Target, superoxide dismutase from Methanococcus voltae: MKILAVGKDIKPMDFETNPEKMQKTLNDEFIHFWEGYKSDFVREFYFRMDNKGAVLILEADSVEEAELEINKLPLVKEGYIEFELIPLGYFKPFENLIPKE

Starting design, an 89-residue minibinder: SKLEKLAEELIELMKKFDGSLDEVLKALNKIAAEEPSPEDKAELPKIAQSIYEAAFKYGLPNIAKEGGSKAFSDEDFKKFIEAINKALQ

Predicted complex (target, then binder):
């Protein structure tokens, strides 16, 4: 199923306190994104024009499975960002027009 | 500073990214080759933050968006990540 993930920046990245840890977190985030993209978990990737976060189109068997995978992202685990997961379906009035059988 | 100007150029290339990873990699390599002054070392955390934020905001989305005409390869991704790491050491 397709799932809309609406990102929100929660706290700014901190390159002042421990720059090496922040750099590792972001490198691990890149790796998780690429793995998700290759596995078709992440179908599409956008950034909001209002600069408030990323927007993803995800493919997963359920919202619960997508949430487990999203929560593995280092920026989510460390509290820098959050995602709201909204399952997507087809427009129901048009679906009802399709002949059964 | 020169390092700050190079970082600004890189960020603008990522914003205007039209499918040419080569120009972004060239800009990252210029930063990696730059010997930071003492003043640049003090600004490195802020410069690194700006580069990583631009990579997430503009680099990755533009690369993913262009995947329909040419698949972004594992090698291209590896080059991008390695160039960022090298530039920010």
């Amino acid at each position: 199923m397709k799932i809309l993930a609406v990102g929100k920046d929660i706290k700014p990245m901190d390159f002042e306190t421990n720059p090496e840890k922040m750099q590792k977190t972001l490198n691990d985030e890149f790796i998780h994104f690429w793995e998700g993209y290759k596995s078709d978990f992440v179908r599409e990737f956008y950034f909001r024009m209002d600069n408030k976060g990323a927007v993803l189109i995800l493919e997963a068997d359920s919202v619960e499975e997508a949430e487990l995978e999203i929560n593995k992202l280092p920026l989510v685990k460390e509290g820098y960002i959050e995602f709201e997961l909204i399952p997507l379906g087809y427009f129901k009035p048009f679906e009802n027009l399709i002949p059964k059988e | 500073s020169k390092l700050e100007k190079l970082a600004e150029e890189l960020i603008e290339l990522m914003k205007k990214f039209d499918g040419s990873l080569d120009e972004v990699l060239k800009a990252l390599n210029k930063i990696a080759a730059e010997e930071p002054s003492p003043e640049d070392k003090a600004e490195l955390p802020k410069i690194a933050q700006s580069i990583y934020e631009a990579a997430f905001k503009y680099g990755l989305p533009n690369i993913a968006k262009e995947g329909g005409s040419k698949a972004f390869s594992d090698e291209d991704f590896k080059k991008f990540i390695e160039a960022i790491n090298k530039a920010l050491q």

The site on the target includes a helical face carrying Gln23, Leu26, Asn27, Phe30, Ile31, Phe33, Trp34, Tyr37 and Lys38, together with Leu75, also helical. Target strands supply Asp9, Phe45, Tyr46, Phe47 and Ile81, and loops add Met13, Phe15, Glu16 and Asn51. All structures and binding effects here are computed predictions, not experimental measurements.

Each mutant is made from the best design so far, called the parent sequence, and compared with it. Substitutions are always in the binder.

## Mutant 1: Y52K/L60F

Note: Y52K/L60F is expected to weaken the complex with the target. In binder helix 3, an aromatic ring gives way to a flexible cation and a leucine to a bulkier ring. Neither design can be placed reliably on the target, so contacts do not explain the loss. The starting design remains the parent sequence.

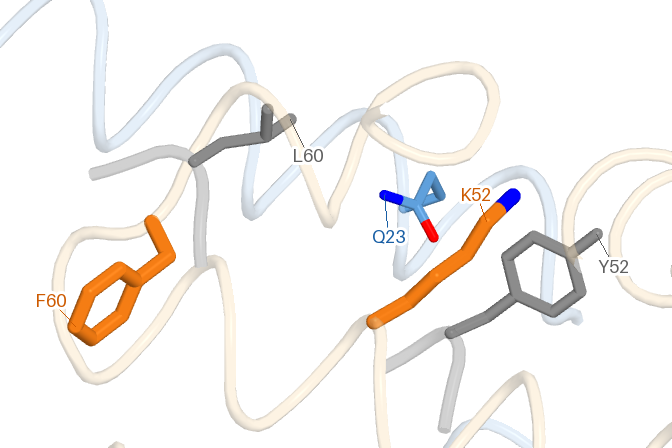
Y52K/L60F near target Gln23, with the old binder laid onto the new pose, old side chains in gray, new ones in orange and the target residue in blue. These views use one predicted model apiece and draw its polar contacts as dashes; the discussion ignores those that don't recur across predictions.

## Mutant 2: A64K/N85D

What A64K/N85D does to predicted binding, relative to the parent sequence, is essentially nothing. It adds a positive charge to binder helix 3 and a negative one to helix 4. With the binding mode uncertain before and after, this says little about what either position tolerates in a formed interface. Neither substitution is kept.

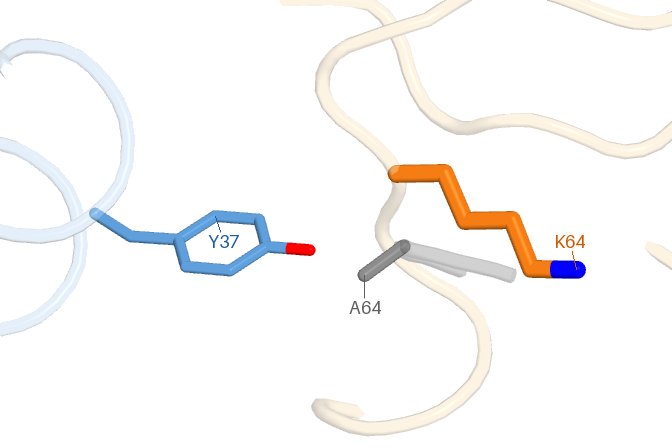
A64K beside target Tyr37, with the old binder laid onto the new pose.

## Mutant 3: Y52I/F77I

Swapped into the parent sequence, Y52I/F77I impairs modelled binding. Aromatic residues in binder helices 3 and 4 become smaller, β-branched isoleucines. Lost aromatic surface could be the cost, but there is no dependable pose in which to check this. The parent sequence stands.

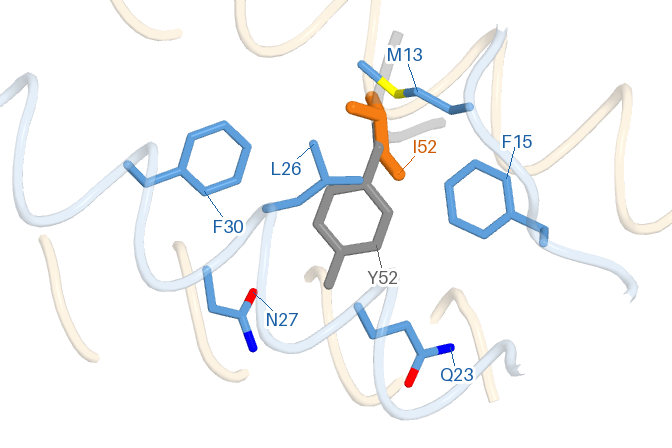
Y52I among target Phe15, Gln23, Leu26, Asn27 and Phe30.

## Mutant 4: S73T/F77M

Predicted binding to the target, given S73T/F77M, rises sharply. The binder, previously without a defined placement, now settles onto the site. Its Met77, in helix 4, rests against target Phe30 and Trp34, while its loop residue Thr73 only grazes that tryptophan.

A flexible methionine may fit against these rings where a rigid phenylalanine cannot. The contacts point toward position 77, but the substitutions arrive together and their effects cannot be separated. Both enter the parent sequence.

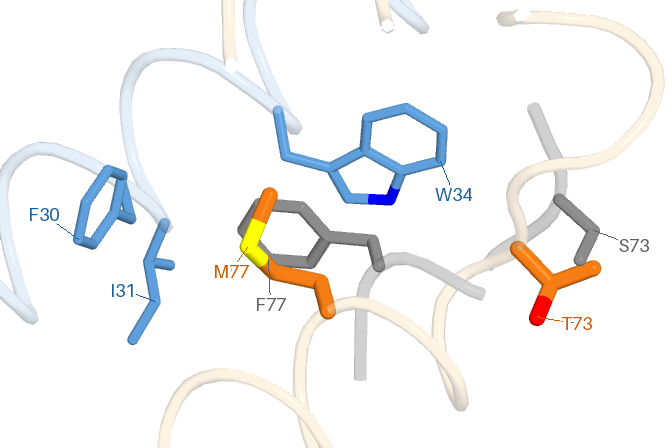
S73T/F77M with target Phe30, Ile31 and Trp34.

## Mutant 5: Y52S/E66K

Note on Y52S/E66K: computed binding goes down steeply. In the parent sequence, binder Tyr52 lies against target Phe15, Gln23, Leu26, Asn27 and Phe30 and hydrogen bonds to the asparagine. Binder Glu66, in a loop, has no lasting contact with the target.

The mutant has no reliable pose. Serine retains a hydroxyl but lacks the ring that fills the space and gives that hydroxyl its reach, a plausible cause, although the charge reversal may contribute. The pair is dropped.

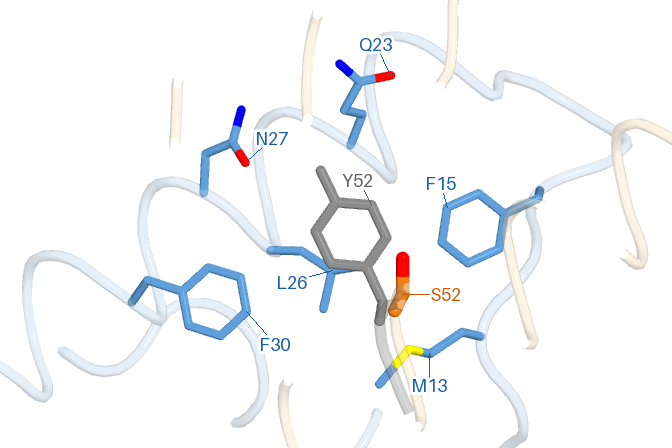
Y52S with target Phe15, Gln23, Leu26, Asn27 and Phe30.

## Mutant 6: Y52L/F56H

Should the binder carry Y52L/F56H, its affinity is predicted to fall a long way. Besides replacing Tyr52, this mutant replaces binder Phe56, a helical turn away, which contacts target Met13, Leu26, Glu29, Phe30 and Leu75. The binder's placement becomes uncertain again.

Leucine cannot make the tyrosine's hydrogen bond, and histidine is smaller and more polar than phenylalanine, so together they may cover this largely nonpolar patch poorly. Neither is carried forward.

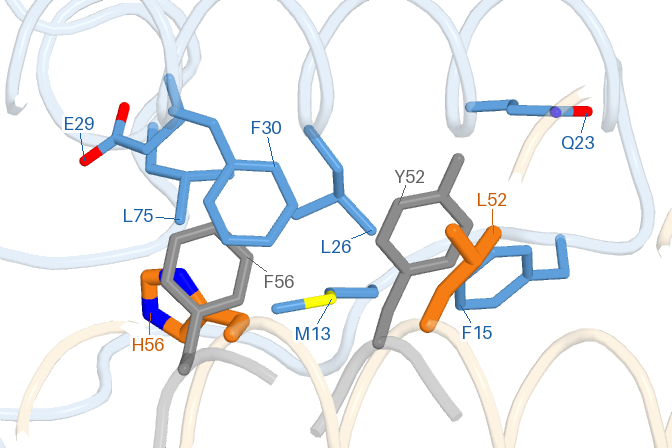
Y52L/F56H with target Met13, Phe15, Gln23, Leu26, Phe30 and Leu75.

## Mutant 7: P61I/S69G

Note: P61I/S69G is expected to weaken the complex greatly. Binder Pro61, in helix 3, sits against target strand residues Phe45 and Tyr46, and binder Ser69 touches and hydrogen bonds to target Tyr37 from a loop. No clear binding mode survives the substitutions.

Isoleucine removes proline's compact ring and backbone constraint, while glycine removes the hydroxyl and can loosen the loop. Either could account for the loss, and the parent sequence is unchanged.

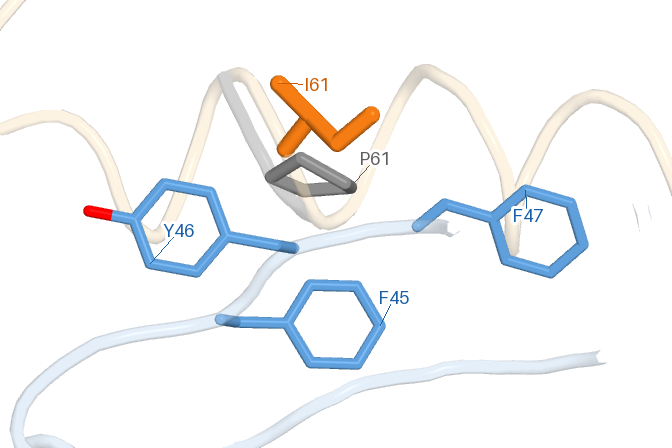
P61I against target Phe45, Tyr46 and Phe47.

## Mutant 8: F72Y/L88R

What F72Y/L88R does to modelled binding is reduce it severely. Binder loop residue Phe72 leans on target Trp34, whereas binder Leu88, in helix 4, just brushes target Gln23. The mutant cannot be positioned with confidence.

Both substitutions add polarity, which might disturb the interface or the binder's own packing, but these modest contacts do not explain so large a loss. Both are discarded.

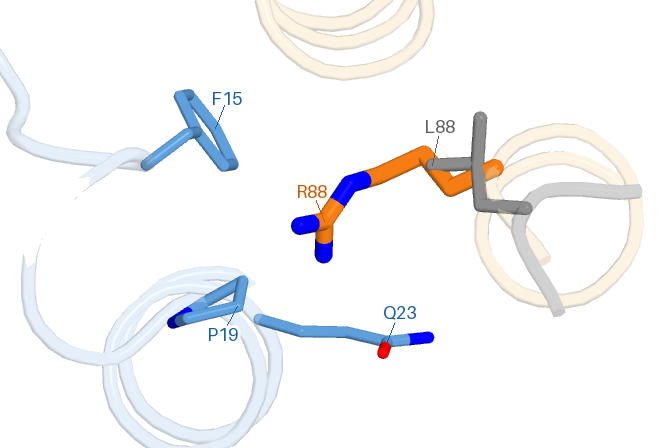
L88R near target Phe15, Pro19 and Gln23.

## Mutant 9: P61A/L88A

Swapped into the parent sequence, P61A/L88A strongly impairs predicted binding. Binder Ala61 still meets target Phe45 but no longer reaches Tyr46, and binder Ala88 loses the faint contact with target Gln23, which binder Asn85 now touches.

Farther away, binder Tyr52 loses its hydrogen bond to target Asn27, and binder Ser69 loses both its hydrogen bond and its packing with target Tyr37. Trimming these side chains therefore seems to shift how the whole binder sits. The mutant is set aside.

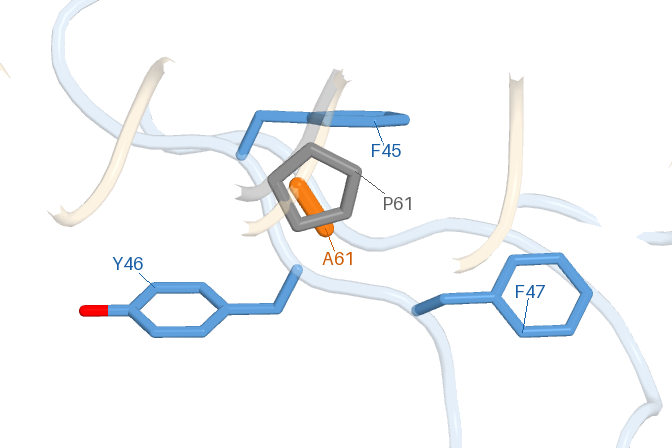
P61A against target Phe45, Tyr46 and Phe47.

## Mutant 10: F56R/I81L

Computed binding to the target, given F56R/I81L, rises. Binder Arg56 keeps the phenylalanine's contacts with target Met13, Phe30 and Leu75, gives up Leu26 and Glu29, and gains Phe47 and a salt bridge to Asp9. Binder Leu81 touches target Asn27, Phe30 and Ile31, just as the isoleucine does.

Arginine appears to suit this spot because its aliphatic stem can lie along nonpolar residues while its charged tip reaches a carboxylate. A better fit from leucine may also help, and no mutant isolates either substitution. Both join the parent sequence.

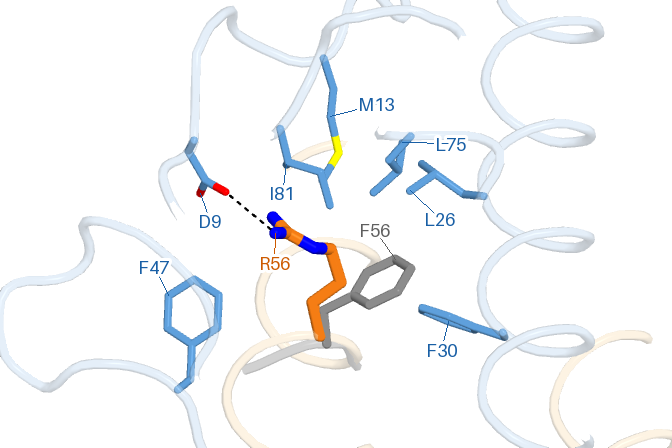
F56R with target Asp9, Met13, Leu26, Phe30, Phe47 and Leu75.

## Mutant 11: R56M/N85K

Note on R56M/N85K: predicted binding goes far down. Binder Met56 retains target Phe30 and Leu75 but loses Met13, Phe47 and the Asp9 salt bridge. Binder Asn85 hydrogen bonds to target Gln23 and Asn27, whereas its lysine replacement scarcely reaches Asn27. Binder Pro61 also parts from target Tyr46, and binder Phe80 from target Phe30.

The likely reading is that nonpolar contact alone does not make up for these matched polar interactions, though each substitution's share is unknown. Neither is kept.

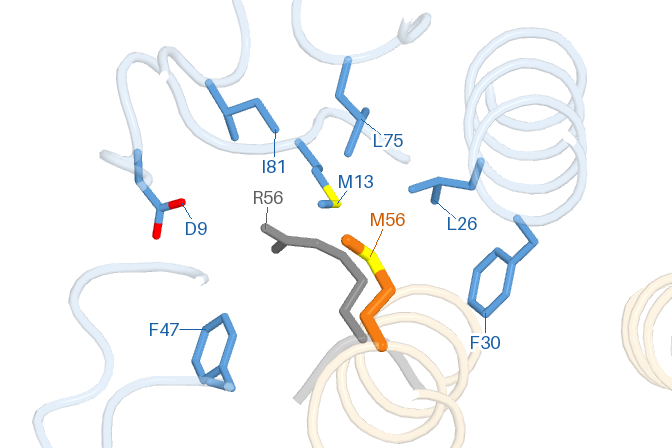
R56M with target Asp9, Met13, Phe30, Phe47 and Leu75.

## Mutant 12: K57Q/E66A

Should the binder carry K57Q/E66A, its affinity is expected to fall. Binder Gln57, in helix 3, preserves the lysine's contact with target Phe47 and its hydrogen bond to target Asn51. Binder position 66 has no persistent partner on the target in either form.

The contacts leave this result unexplained, although removing charges could alter longer-range electrostatics. The parent sequence stays.

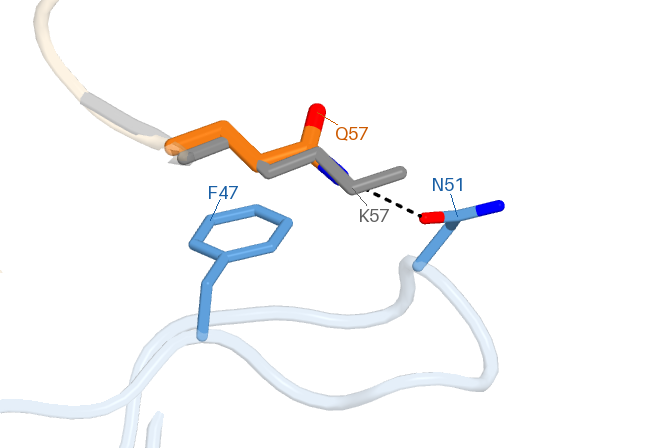
K57Q beside target Phe47 and Asn51.

## Mutant 13: K57Q/A64L

Note: K57Q/A64L is expected to weaken the complex. Here binder Gln57 touches target Phe47 without the hydrogen bond to Asn51. Binder Ala64, in helix 3, rests on target Tyr37, while the leucine meets target Trp34 and Phe45 instead.

Binder Lys65 gains packing and a backbone hydrogen bond with target Phe45. However, binder Leu60 loses target Phe33 and Phe45, binder Arg56 loses target Leu75, and binder Asp74 approaches the like charge of target Glu35. The larger leucine may force a less favorable seating. The pair is not retained.

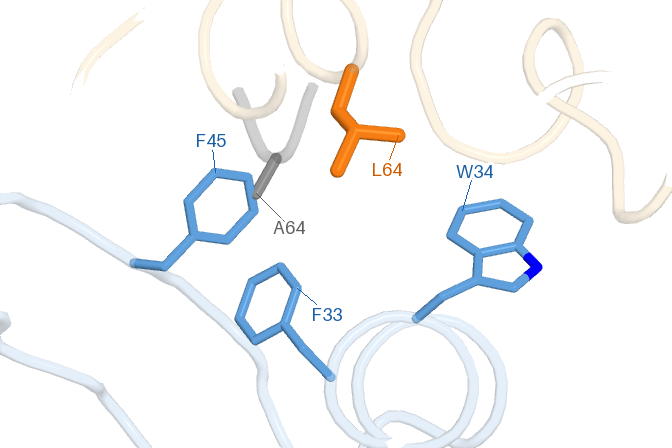
A64L with target Phe33, Trp34 and Phe45, with the old binder laid onto the new pose.

## Mutant 14: R56F/P61V

What R56F/P61V does to computed binding is reduce it greatly. The restored binder Phe56 contacts target Leu26, Glu29 and Phe30, giving up the Asp9 salt bridge along with Met13, Phe47 and Leu75. Binder Val61 keeps target Phe45 but exchanges Tyr46 for Phe47.

The result fits a preference for arginine at 56. Yet the other mutants lacking Pro61 also suffer large losses, so the reversion cannot be given all the blame. The parent sequence is retained.

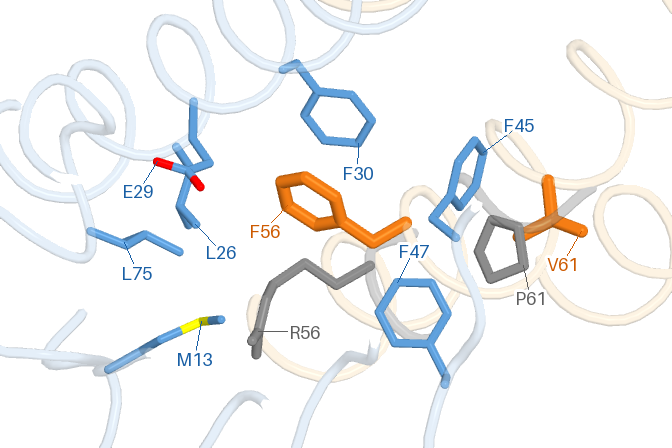
R56F/P61V with target Leu26, Glu29, Phe30, Phe45 and Phe47.

## Mutant 15: A64L/K78E

Swapped into the parent sequence, A64L/K78E impairs modelled binding. Binder Leu64 keeps target Tyr37 this time and adds Trp34 and Phe45, but binder Pro61 loses target Tyr46. Binder position 78, in helix 4, makes no sustained target contact with either charge.

Both mutants containing Leu64 lose contacts elsewhere, suggesting that bulk here displaces neighbors, although each carries a second substitution. Neither change is adopted.

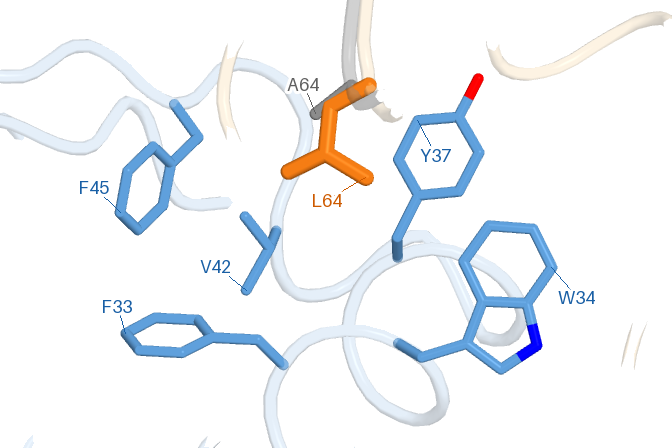
A64L among target Phe33, Trp34, Tyr37, Val42 and Phe45.

## Mutant 16: L60V/A64Q

Predicted binding to the target, given L60V/A64Q, drops sharply. Binder Leu60 spans target Phe30, Phe33 and Phe45, and the shorter valine falls short of Phe45. Binder Gln64 only skims target Tyr37. Also gone are the hydrogen bond from binder Lys57 to target Asn51 and the contacts of binder Pro61 and Phe80 with target Tyr46 and Phe30, respectively.

Too little reach at 60 and a larger, polar group at 64 may together unseat helix 3. The parent sequence stands.

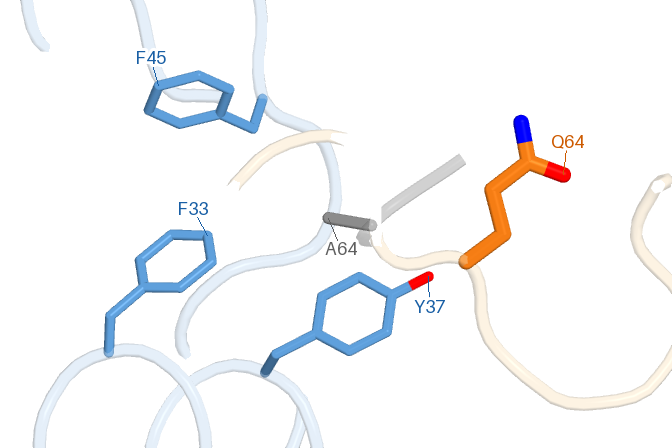
A64Q with target Phe33, Tyr37 and Phe45.

## The resulting design

The best design overall is mutant 10, which carries F56R/S73T/F77M/I81L relative to the start. It is predicted to bind far better than the starting design, with a confidently modelled interface.

Final sequence: SKLEKLAEELIELMKKFDGSLDEVLKALNKIAAEEPSPEDKAELPKIAQSIYEAARKYGLPNIAKEGGSKAFTDEDMKKFLEAINKALQ

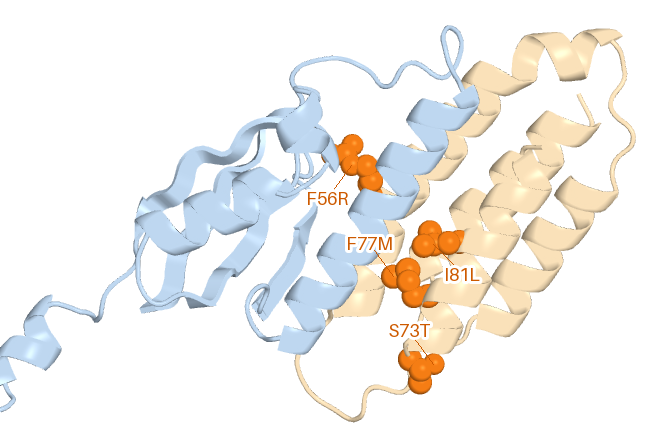
The whole final complex, with the target in pale blue, the binder in pale orange and the side chains of F56R/S73T/F77M/I81L as orange spheres.

## What this target wants

The predictions favor a binder that covers the aromatic surface around target Phe30, Trp34 and Phe45 and pairs with the polar residues beside it. Because substitutions come in pairs, preferences at single positions are inferences.

Binder helix 3 carries most of the interface. Position 52 favors tyrosine, whose ring packs while its hydroxyl can bond to target Gln23 and Asn27. Position 56 favors arginine, combining nonpolar contact with a salt bridge to target Asp9. Lysine at 57 reaches target Asn51, leucine at 60 spans the target's phenylalanines, proline at 61 fits target Phe45 and Tyr46, and a small alanine at 64 suits target Tyr37.

In the binder's loop and helix 4, the favored arrangement places Phe72 and a flexible Met77, accompanied by Thr73, against target Trp34. Binder Asp74 hydrogen bonds to that tryptophan and forms a salt bridge with target Lys38. Nonpolar binder residues Phe80 and Leu81 cover target Phe30, and the amide of binder Asn85 pairs with target Gln23 and Asn27.

The predictions argue against removing the ring at binder position 52, the charge at 56 or 57, or the proline at 61. They also disfavor the combinations that shorten 60, enlarge 64 in the formed interface, put glycine at 69 or lysine at 85, or add polarity at 72 and 88. New contacts at one position need not improve predicted binding when contacts elsewhere are lost.